Designing a nanobody against a KOW domain-containing protein

The target is a KOW domain-containing protein from Pseudomonadota bacteria, and the sequence used here may be just one domain of it. The binder is a 115-residue nanobody (VHH).

Target sequence: MDIAVSRYCSINQVRSLVEFMQFNQAFLSHTPISGVFYQHNDFVLVVSGAHSGSKGSLVSLISLSPEPTFILELESGFDVEKKQSELAYAAS

Starting nanobody: QLQLVESGGGLVQAGGSMRLSCAASRNIDFLFMGWHRQAPGKQRELVAKILVSWTKYADSVKGRFTISRDNTKNTVYLQMNSLKVEDTAVYYCAAGFSLREWDYWGQGTQVTVSS

Predicted complex (target, then binder):
């Protein structure tokens, strides 16, 4: 899909199968994405919200707006969705 | 637009094996794909999910069922071994963008496990 979307049309309104696959492909292949601070398989600490204090690895990028949102596989084995602002790199 | 078509269901004896297929009308390489099932009178439940090589299973099927895919055929599989009568259900293929939302669904294929 050619995504020539005007500035008045938010990315949420143009959400599509092709767009999702494109940014998730970029994430999974470690290709930089504007506004996304983490890469696939980064080990992170949950610093706020549900599961605060837990650590895990980033599995997928599932949304870019309103902020990047990831699927995180916790060390416990649970899979959770976390916003970029809820994460930090794990200290060790 | 994505269309999903399941096949491979039918009647099988308890202890037997069966492989379900889900053919997608287009590329599914970077989507969440999953198998769900619904037994009569019960809520639909996730059986297995896959993203690239990352897989997760419901506890009730872990060790018996395997989800896999062949991206050259845009197809997802569910290999079901050591089948039990309680595995009897309509099995649905689904695709989605997250852990909680499945945006595309197939029509389902019946699996019946007899004693």
């Amino acid at each position: 899909m050619d995504i020539a979307v005007s500035r008045y049309c938010s990315i949420n309104q143009v959400r599509s199968l092709v767009e999702f696959m494109q940014f998730n492909q970029a994430f999974l292949s470690h290709t930089p994405i504007s506004g996304v601070f983490y890469q696939h398989n980064d080990f992170v600490l949950v610093v706020s919200g549900a599961h605060s204090g837990s650590k895990g690895s980033l599995v997928s990028l599932i949304s870019l707006s309103p902020e990047p949102t990831f699927i995180l596989e916790l060390e416990s084995g649970f899979d959770v969705e976390k916003k970029q602002s809820e994460l930090a790199y794990a200290a060790s | 637009q994505l269309q999903l078509v399941e096949s491979g269901g039918g009647l099988v004896q308890a202890g037997g094996s069966m492989r379900l297929s889900c053919a997608a009308s287009r590329n599914i390489d970077f989507l969440f794909m999953g198998w769900h099932r619904q037994a009569p009178g019960k809520q639909r439940e996730l059986v297995a999910k896959i993203l690239v090589s990352w897989t997760k299973y419901a506890d009730s099927v872990k060790g018996r069922f395997t989800i896999s895919r062949d991206n050259t055929k845009n197809t997802v599989y569910l290999q079901m071994n050591s089948l039990k009568v309680e595995d009897t259900a309509v099995y649905y293929c689904a695709a989605g963008f997250s852990l909680r939302e499945w945006d595309y669904w197939g029509q389902g294929t019946q699996v019946t496990v007899s004693s």

The site on the target has a helical part, with hydrophobic L17, F20, M21 and L28, and a strand part, where hydrophobic V59, I62 and I71 accompany acidic E73, D79 and E81. Residues are numbered sequentially along each chain, without an antibody numbering scheme.

Every structure and binding effect described here is computed, not measured. All mutations are in the nanobody, and each variant is made from and compared with the template, the best design so far.

Variant 1. K56H, in CDR2, gives a much poorer predicted binder. The template's lysine forms salt bridges with target E73 and D79 and a hydrogen bond to the backbone of target G77. Histidine is shorter and mostly uncharged, so it probably cannot do the same, although the variant has no reliable modelled complex to confirm this. K56 stays.

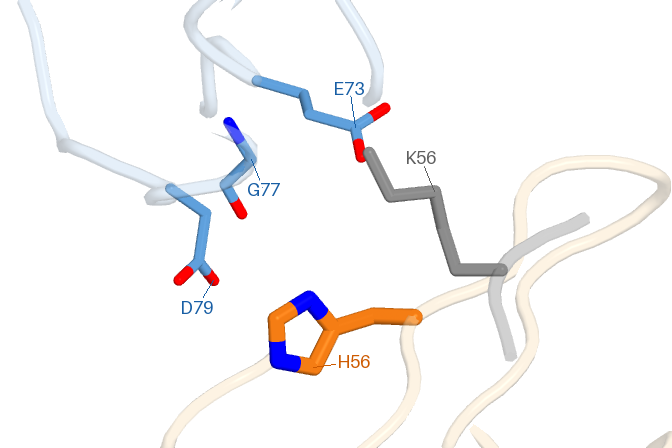
K56H is shown with target E73, G77 and D79, with the old side chain gray, the new one orange and target residues blue. In every panel, a dashed line is a polar contact in that particular model; some don't hold up in repeat predictions, and the text doesn't count them.

Variant 2. F30L, in CDR1, is strongly disfavored by the calculation. Binder F30 lies against target M21, Q25 and L28 and makes a backbone hydrogen bond to target N24. With leucine, the nanobody's placement becomes uncertain. Since leucine is also hydrophobic, this helical surface seems to need the reach or flat face of a ring, and the template keeps phenylalanine.

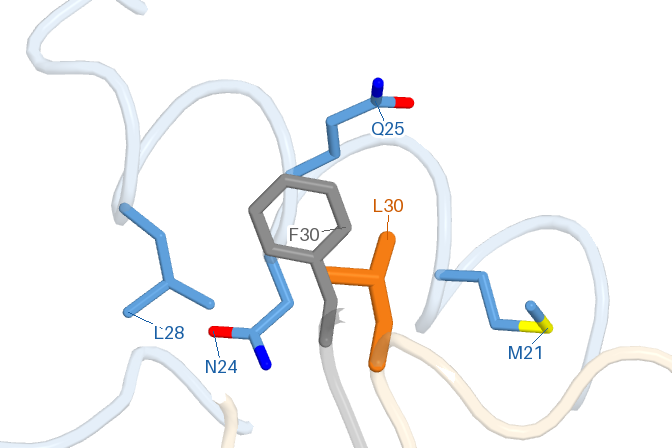
F30L is shown beside target M21, N24, Q25 and L28.

Variant 3. G96L, in CDR3, brings a large predicted loss and is dropped. The glycine only grazes target F20, and the variant cannot be placed with confidence. Glycine fits tight spaces and allows unusual backbone angles, so a bulky replacement may crowd or reshape the loop.

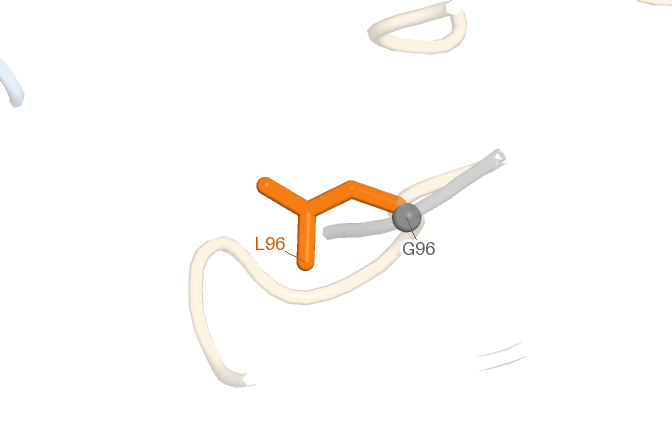
G96L is shown laid onto the template's pose, with no target residue close enough to draw.

Variant 4. I28L+D29F, in CDR1, is a poorer predicted binder and is not kept. Both original residues make only glancing contact with target M21, and no dependable complex emerges for the variant. The contacts do not explain the loss, and neither mutation can be singled out.

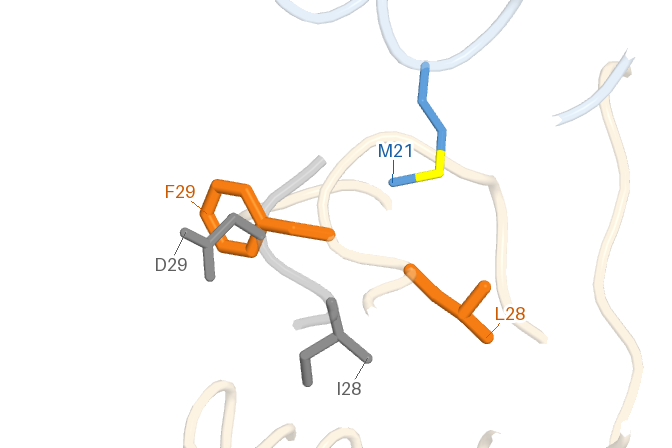
I28L+D29F is shown with target M21.

Variant 5. With F97D, in CDR3, the predicted loss is large. Binder F97 rests on target L17 and F20, whereas the aspartate variant finds no clear binding position. Burying a carboxylate against nonpolar side chains strips away its water without supplying a partner, which is the likely cost. The template is unchanged.

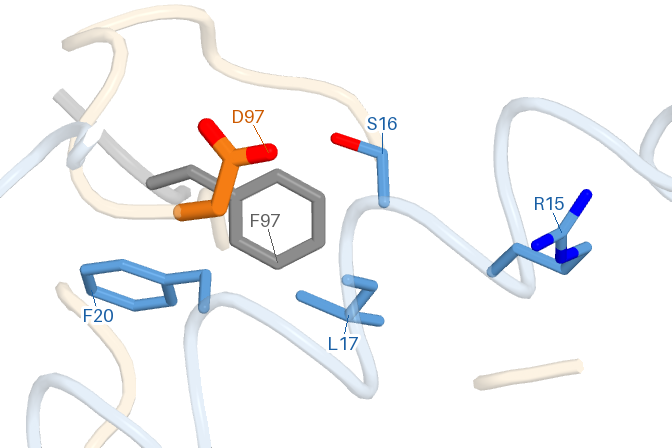
F97D is shown near target R15, S16, L17 and F20.

Variant 6. R26G, in CDR1, leaves predicted binding about the same. The arginine leans on target L17, and glycine makes no lasting contact with the target. A contact visible in a model can evidently be dispensable. With no advantage to the change, R26 remains.

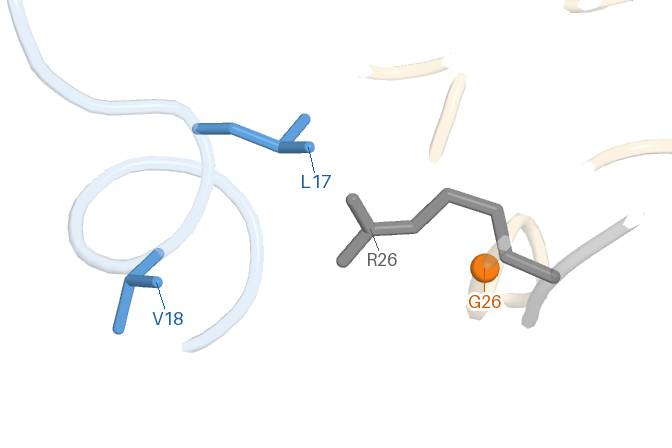
R26G is shown with target L17 and V18.

Variant 7. N27Q+S98I, spanning CDR1 and CDR3, is heavily disfavored by the calculation and is discarded. Binder N27 just brushes target M21, as binder S98 does target I62, I71 and E81. These faint contacts and the variant's uncertain pose say little about the cause, which could lie with either mutation.

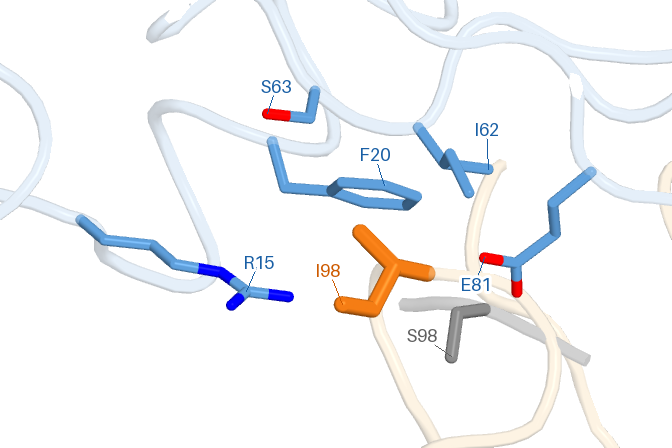
S98I is shown laid onto the template's pose, among target R15, F20, I62, S63 and E81.

Variant 8. F97E produces a far poorer predicted binder, so phenylalanine is retained. The ring that covers target L17 and F20 gives way to an acid, and the model settles on no trustworthy arrangement. Glutamate is longer than aspartate yet fares similarly, suggesting that the trouble is charge on a hydrophobic patch.

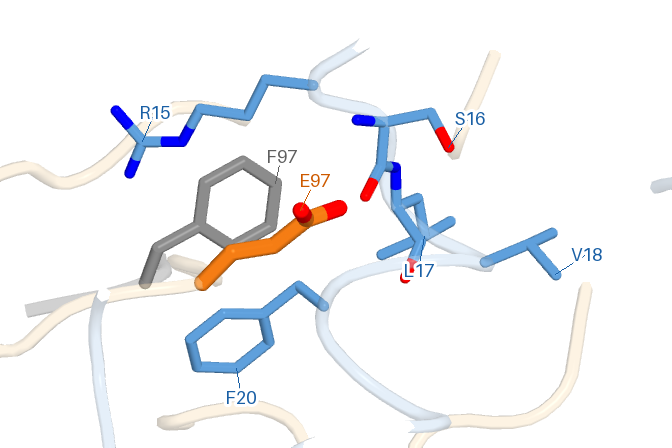
F97E is shown laid onto the template's pose, near target R15, S16, L17, V18 and F20.

Variant 9. S98H causes a large predicted loss and is set aside. The serine only skims target I62, I71 and E81, yet with histidine the binding position is unresolved. This single mutation shows that a lightly contacting position can be sensitive. The rigid ring may fit the loop poorly, but the contacts do not establish that.

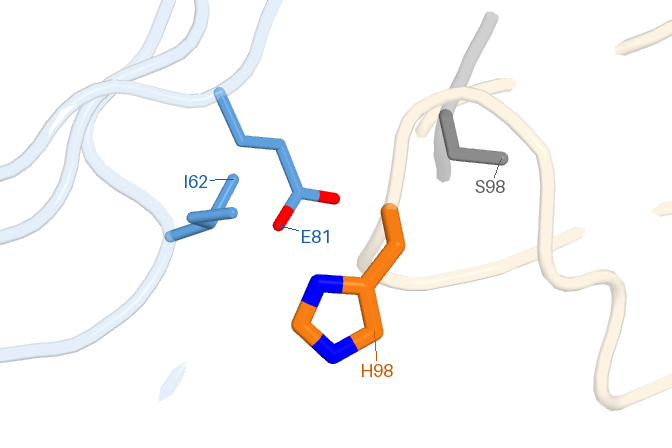
S98H is shown with target I62 and E81.

Variant 10. F97M is a better predicted binder and becomes the template. Methionine preserves the packing against target L17 and F20 and also reaches target S16. Unlike the acids tried here it is nonpolar, and its flexible chain may follow this surface more closely than a rigid ring does.

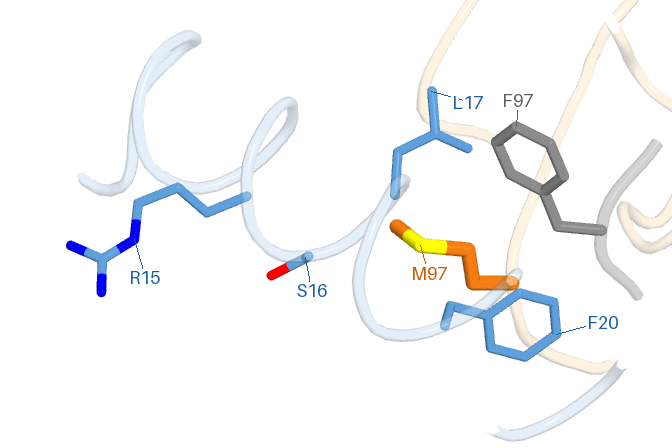
F97M is shown near target R15, S16, L17 and F20.

Variant 11. S98R is roughly neutral in the calculation and is not adopted. Arginine replaces the serine's light contacts with a salt bridge to target E81. Elsewhere, binder R100 gains a hydrogen bond to the backbone of target D79, while binder K56 loses its packing against that residue. These shifts may offset one another. Arginine is large, so bulk alone is unlikely to explain the histidine result, though the template now differs at the neighboring position.

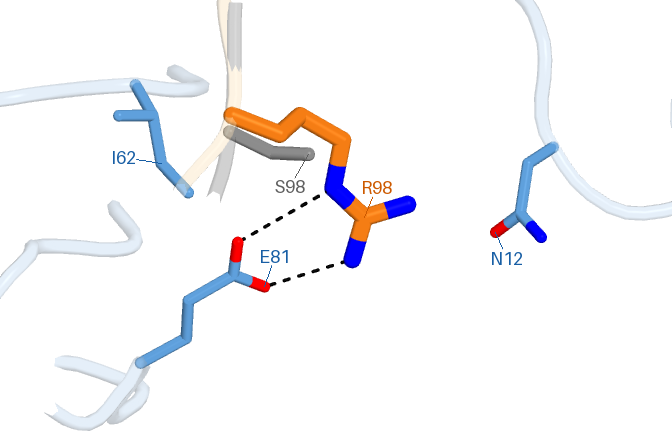
S98R is shown with target N12, I62 and E81.

Variant 12. M97L+S98G makes little predicted difference, and the template stands. Of methionine's partners, target S16, L17 and F20, leucine keeps only F20. Glycine remains at the edge of target I62 and I71, and binder L99 loses its backbone hydrogen bond to target E81. The contacts do not show what offsets these losses, but the result fits a tolerance for nonpolar chains at binder position 97.

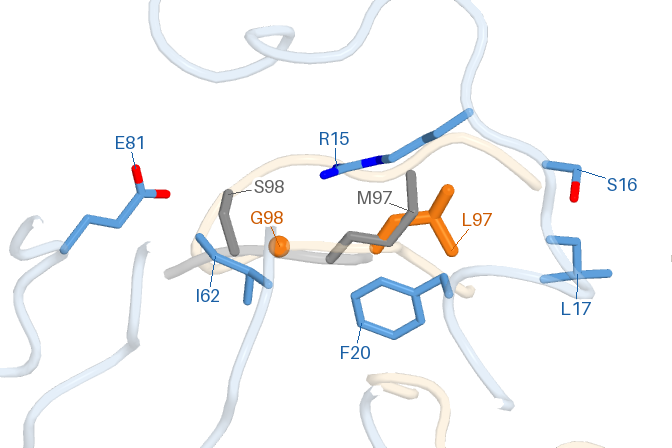
M97L+S98G is shown with target R15, S16, L17, F20, I62 and E81.

Variant 13. F32R+S98D is a much poorer predicted binder and goes no further. Binder F32, in CDR1, sits against target F20, S60, I62 and I71, while binder S98 lies near target E81. The variant yields no convincing complex. Arginine may bury a charge on a largely hydrophobic surface, and aspartate may repel the target's glutamate, but their effects cannot be separated.

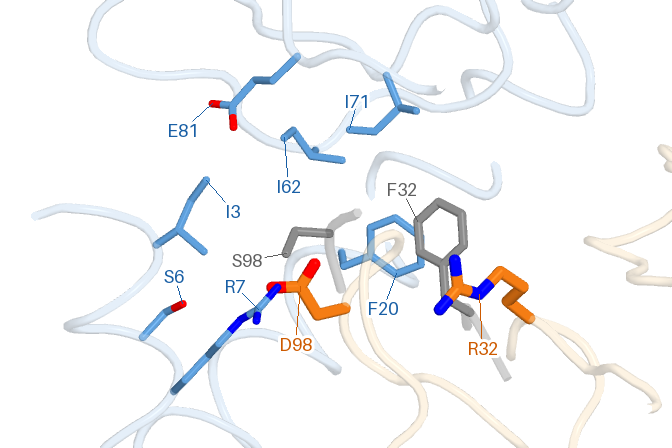
F32R+S98D is shown with target residues including F20, I62, I71 and E81.

Variant 14. F30Y+M97P is disfavored by the calculation and is not carried forward. Tyrosine retains the current template's contacts with target N24, Q25 and L28 and adds packing against target M21. Proline keeps target F20 but gives up S16 and L17. Binder L99 also loses its packing with target V80 and E81 and its backbone hydrogen bond to the latter, although binder R100 gains a salt bridge there. Since the lost contacts cluster in CDR3, proline's constrained backbone is a plausible cause.

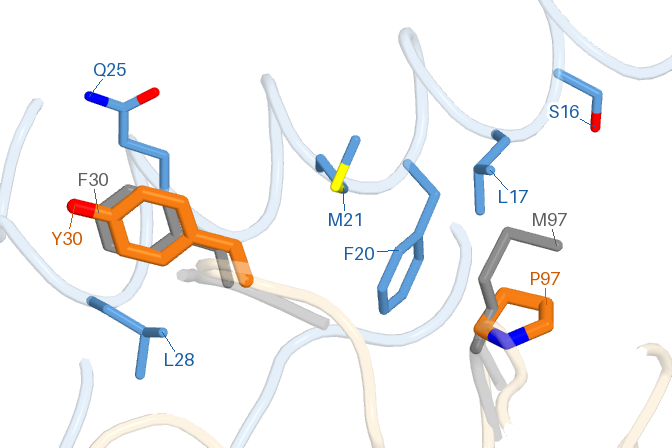
F30Y+M97P is shown with target S16, L17, F20, M21, Q25 and L28.

Variant 15. F30Y+D103P gives a predicted gain, and both mutations enter the template. Tyrosine again adds target M21 while keeping target Q25, L28 and the backbone hydrogen bond to N24. In CDR3, binder D103 scarcely reaches target Q13, and proline has no persistent target contact. Binder K56 loses its packing against target D79. The gain might come from fuller coverage of the helix or a stiffer CDR3, but neither mutation is tested alone. Tyrosine's presence here does strengthen the suspicion that M97P caused the previous loss.

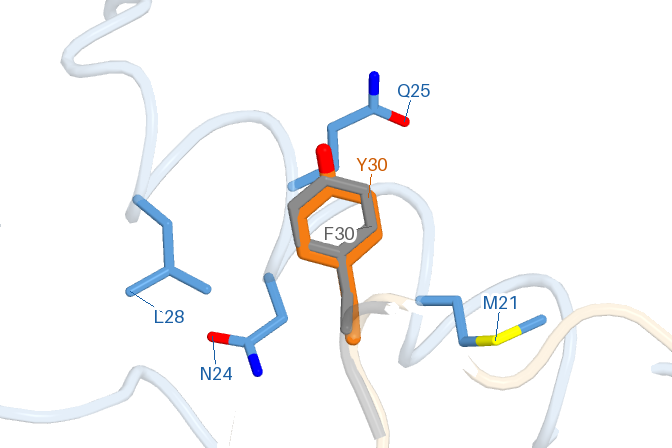
F30Y is shown beside target M21, N24, Q25 and L28.

Variant 16. For N27Q+W54E, the calculation shows a large loss, and the template is retained. Binder N27 is only marginally in touch with target M21, but W54, in CDR2, lies against target V59, E73 and D79 and hydrogen-bonds to E73. The variant has no well-defined pose. Trading a broad ring for a negative charge beside acidic residues is probably costly, though N27Q may also contribute.

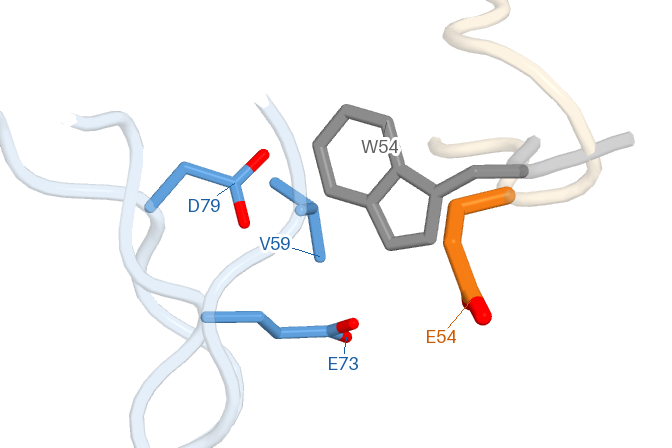
W54E is shown with target V59, E73 and D79.

Variant 17. L31I+M33I, in CDR1, is favored by the calculation, and both mutations are kept. Binder I31 meets the same target residues as leucine, L17, F20 and M21, and binder position 33 has no stable target contact before or after. Framework L2 of the nanobody now packs against target L17. The beta-branched isoleucines may subtly adjust how the loop sits, but the gain cannot be assigned to either one.

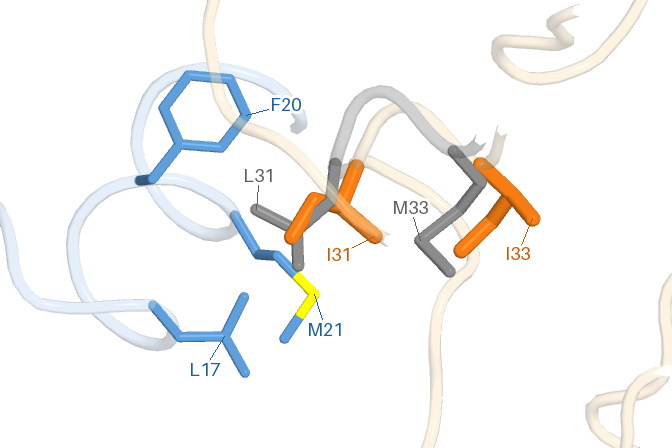
L31I+M33I is shown with target L17, F20 and M21.

The best design overall is this last template, which carries F30Y+L31I+M33I+F97M+D103P. It is a far better predicted binder than the starting nanobody, and its interface is modelled with confidence.

Final nanobody: QLQLVESGGGLVQAGGSMRLSCAASRNIDYIFIGWHRQAPGKQRELVAKILVSWTKYADSVKGRFTISRDNTKNTVYLQMNSLKVEDTAVYYCAAGMSLREWPYWGQGTQVTVSS

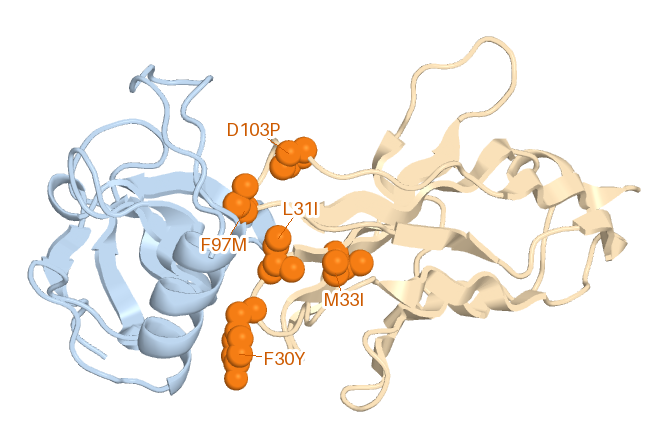
The whole final complex is shown with the target pale blue, the binder pale orange and the side chains that differ from the start as orange spheres.

Against the helical part of this target, the predictions favor broad hydrophobic coverage. Binder position 30 suits an aromatic ring over target M21, Q25 and L28, and position 31 a branched aliphatic chain against target L17, F20 and M21. Binder position 97 suits a nonpolar chain on target L17 and F20, with methionine preferred to phenylalanine in the only predicted gain traced to a single mutation.

Against the strands, they favor positive charge alongside packing. Binder K56 pairs with target E73 and D79, and histidine is a poor substitute. The rings of binder F32 and W54 cover the surface around target I71 and V59, respectively, and appear worth keeping, though each is changed only in a double mutant. Binder K49 pairs with target D79, and binder L99 lies along target I71 and D79 to E81, but neither is tested by mutation.

The predictions argue against acids at binder position 97, leucine in place of G96 or the ring at 30, and histidine at 98. Less directly, the double mutants caution against proline at 97, isoleucine or aspartate at 98, arginine at 32 and glutamate at 54. Overall, the calculation favors modest reshaping of the hydrophobic contacts while the lysines facing the target's acidic strands stay in place.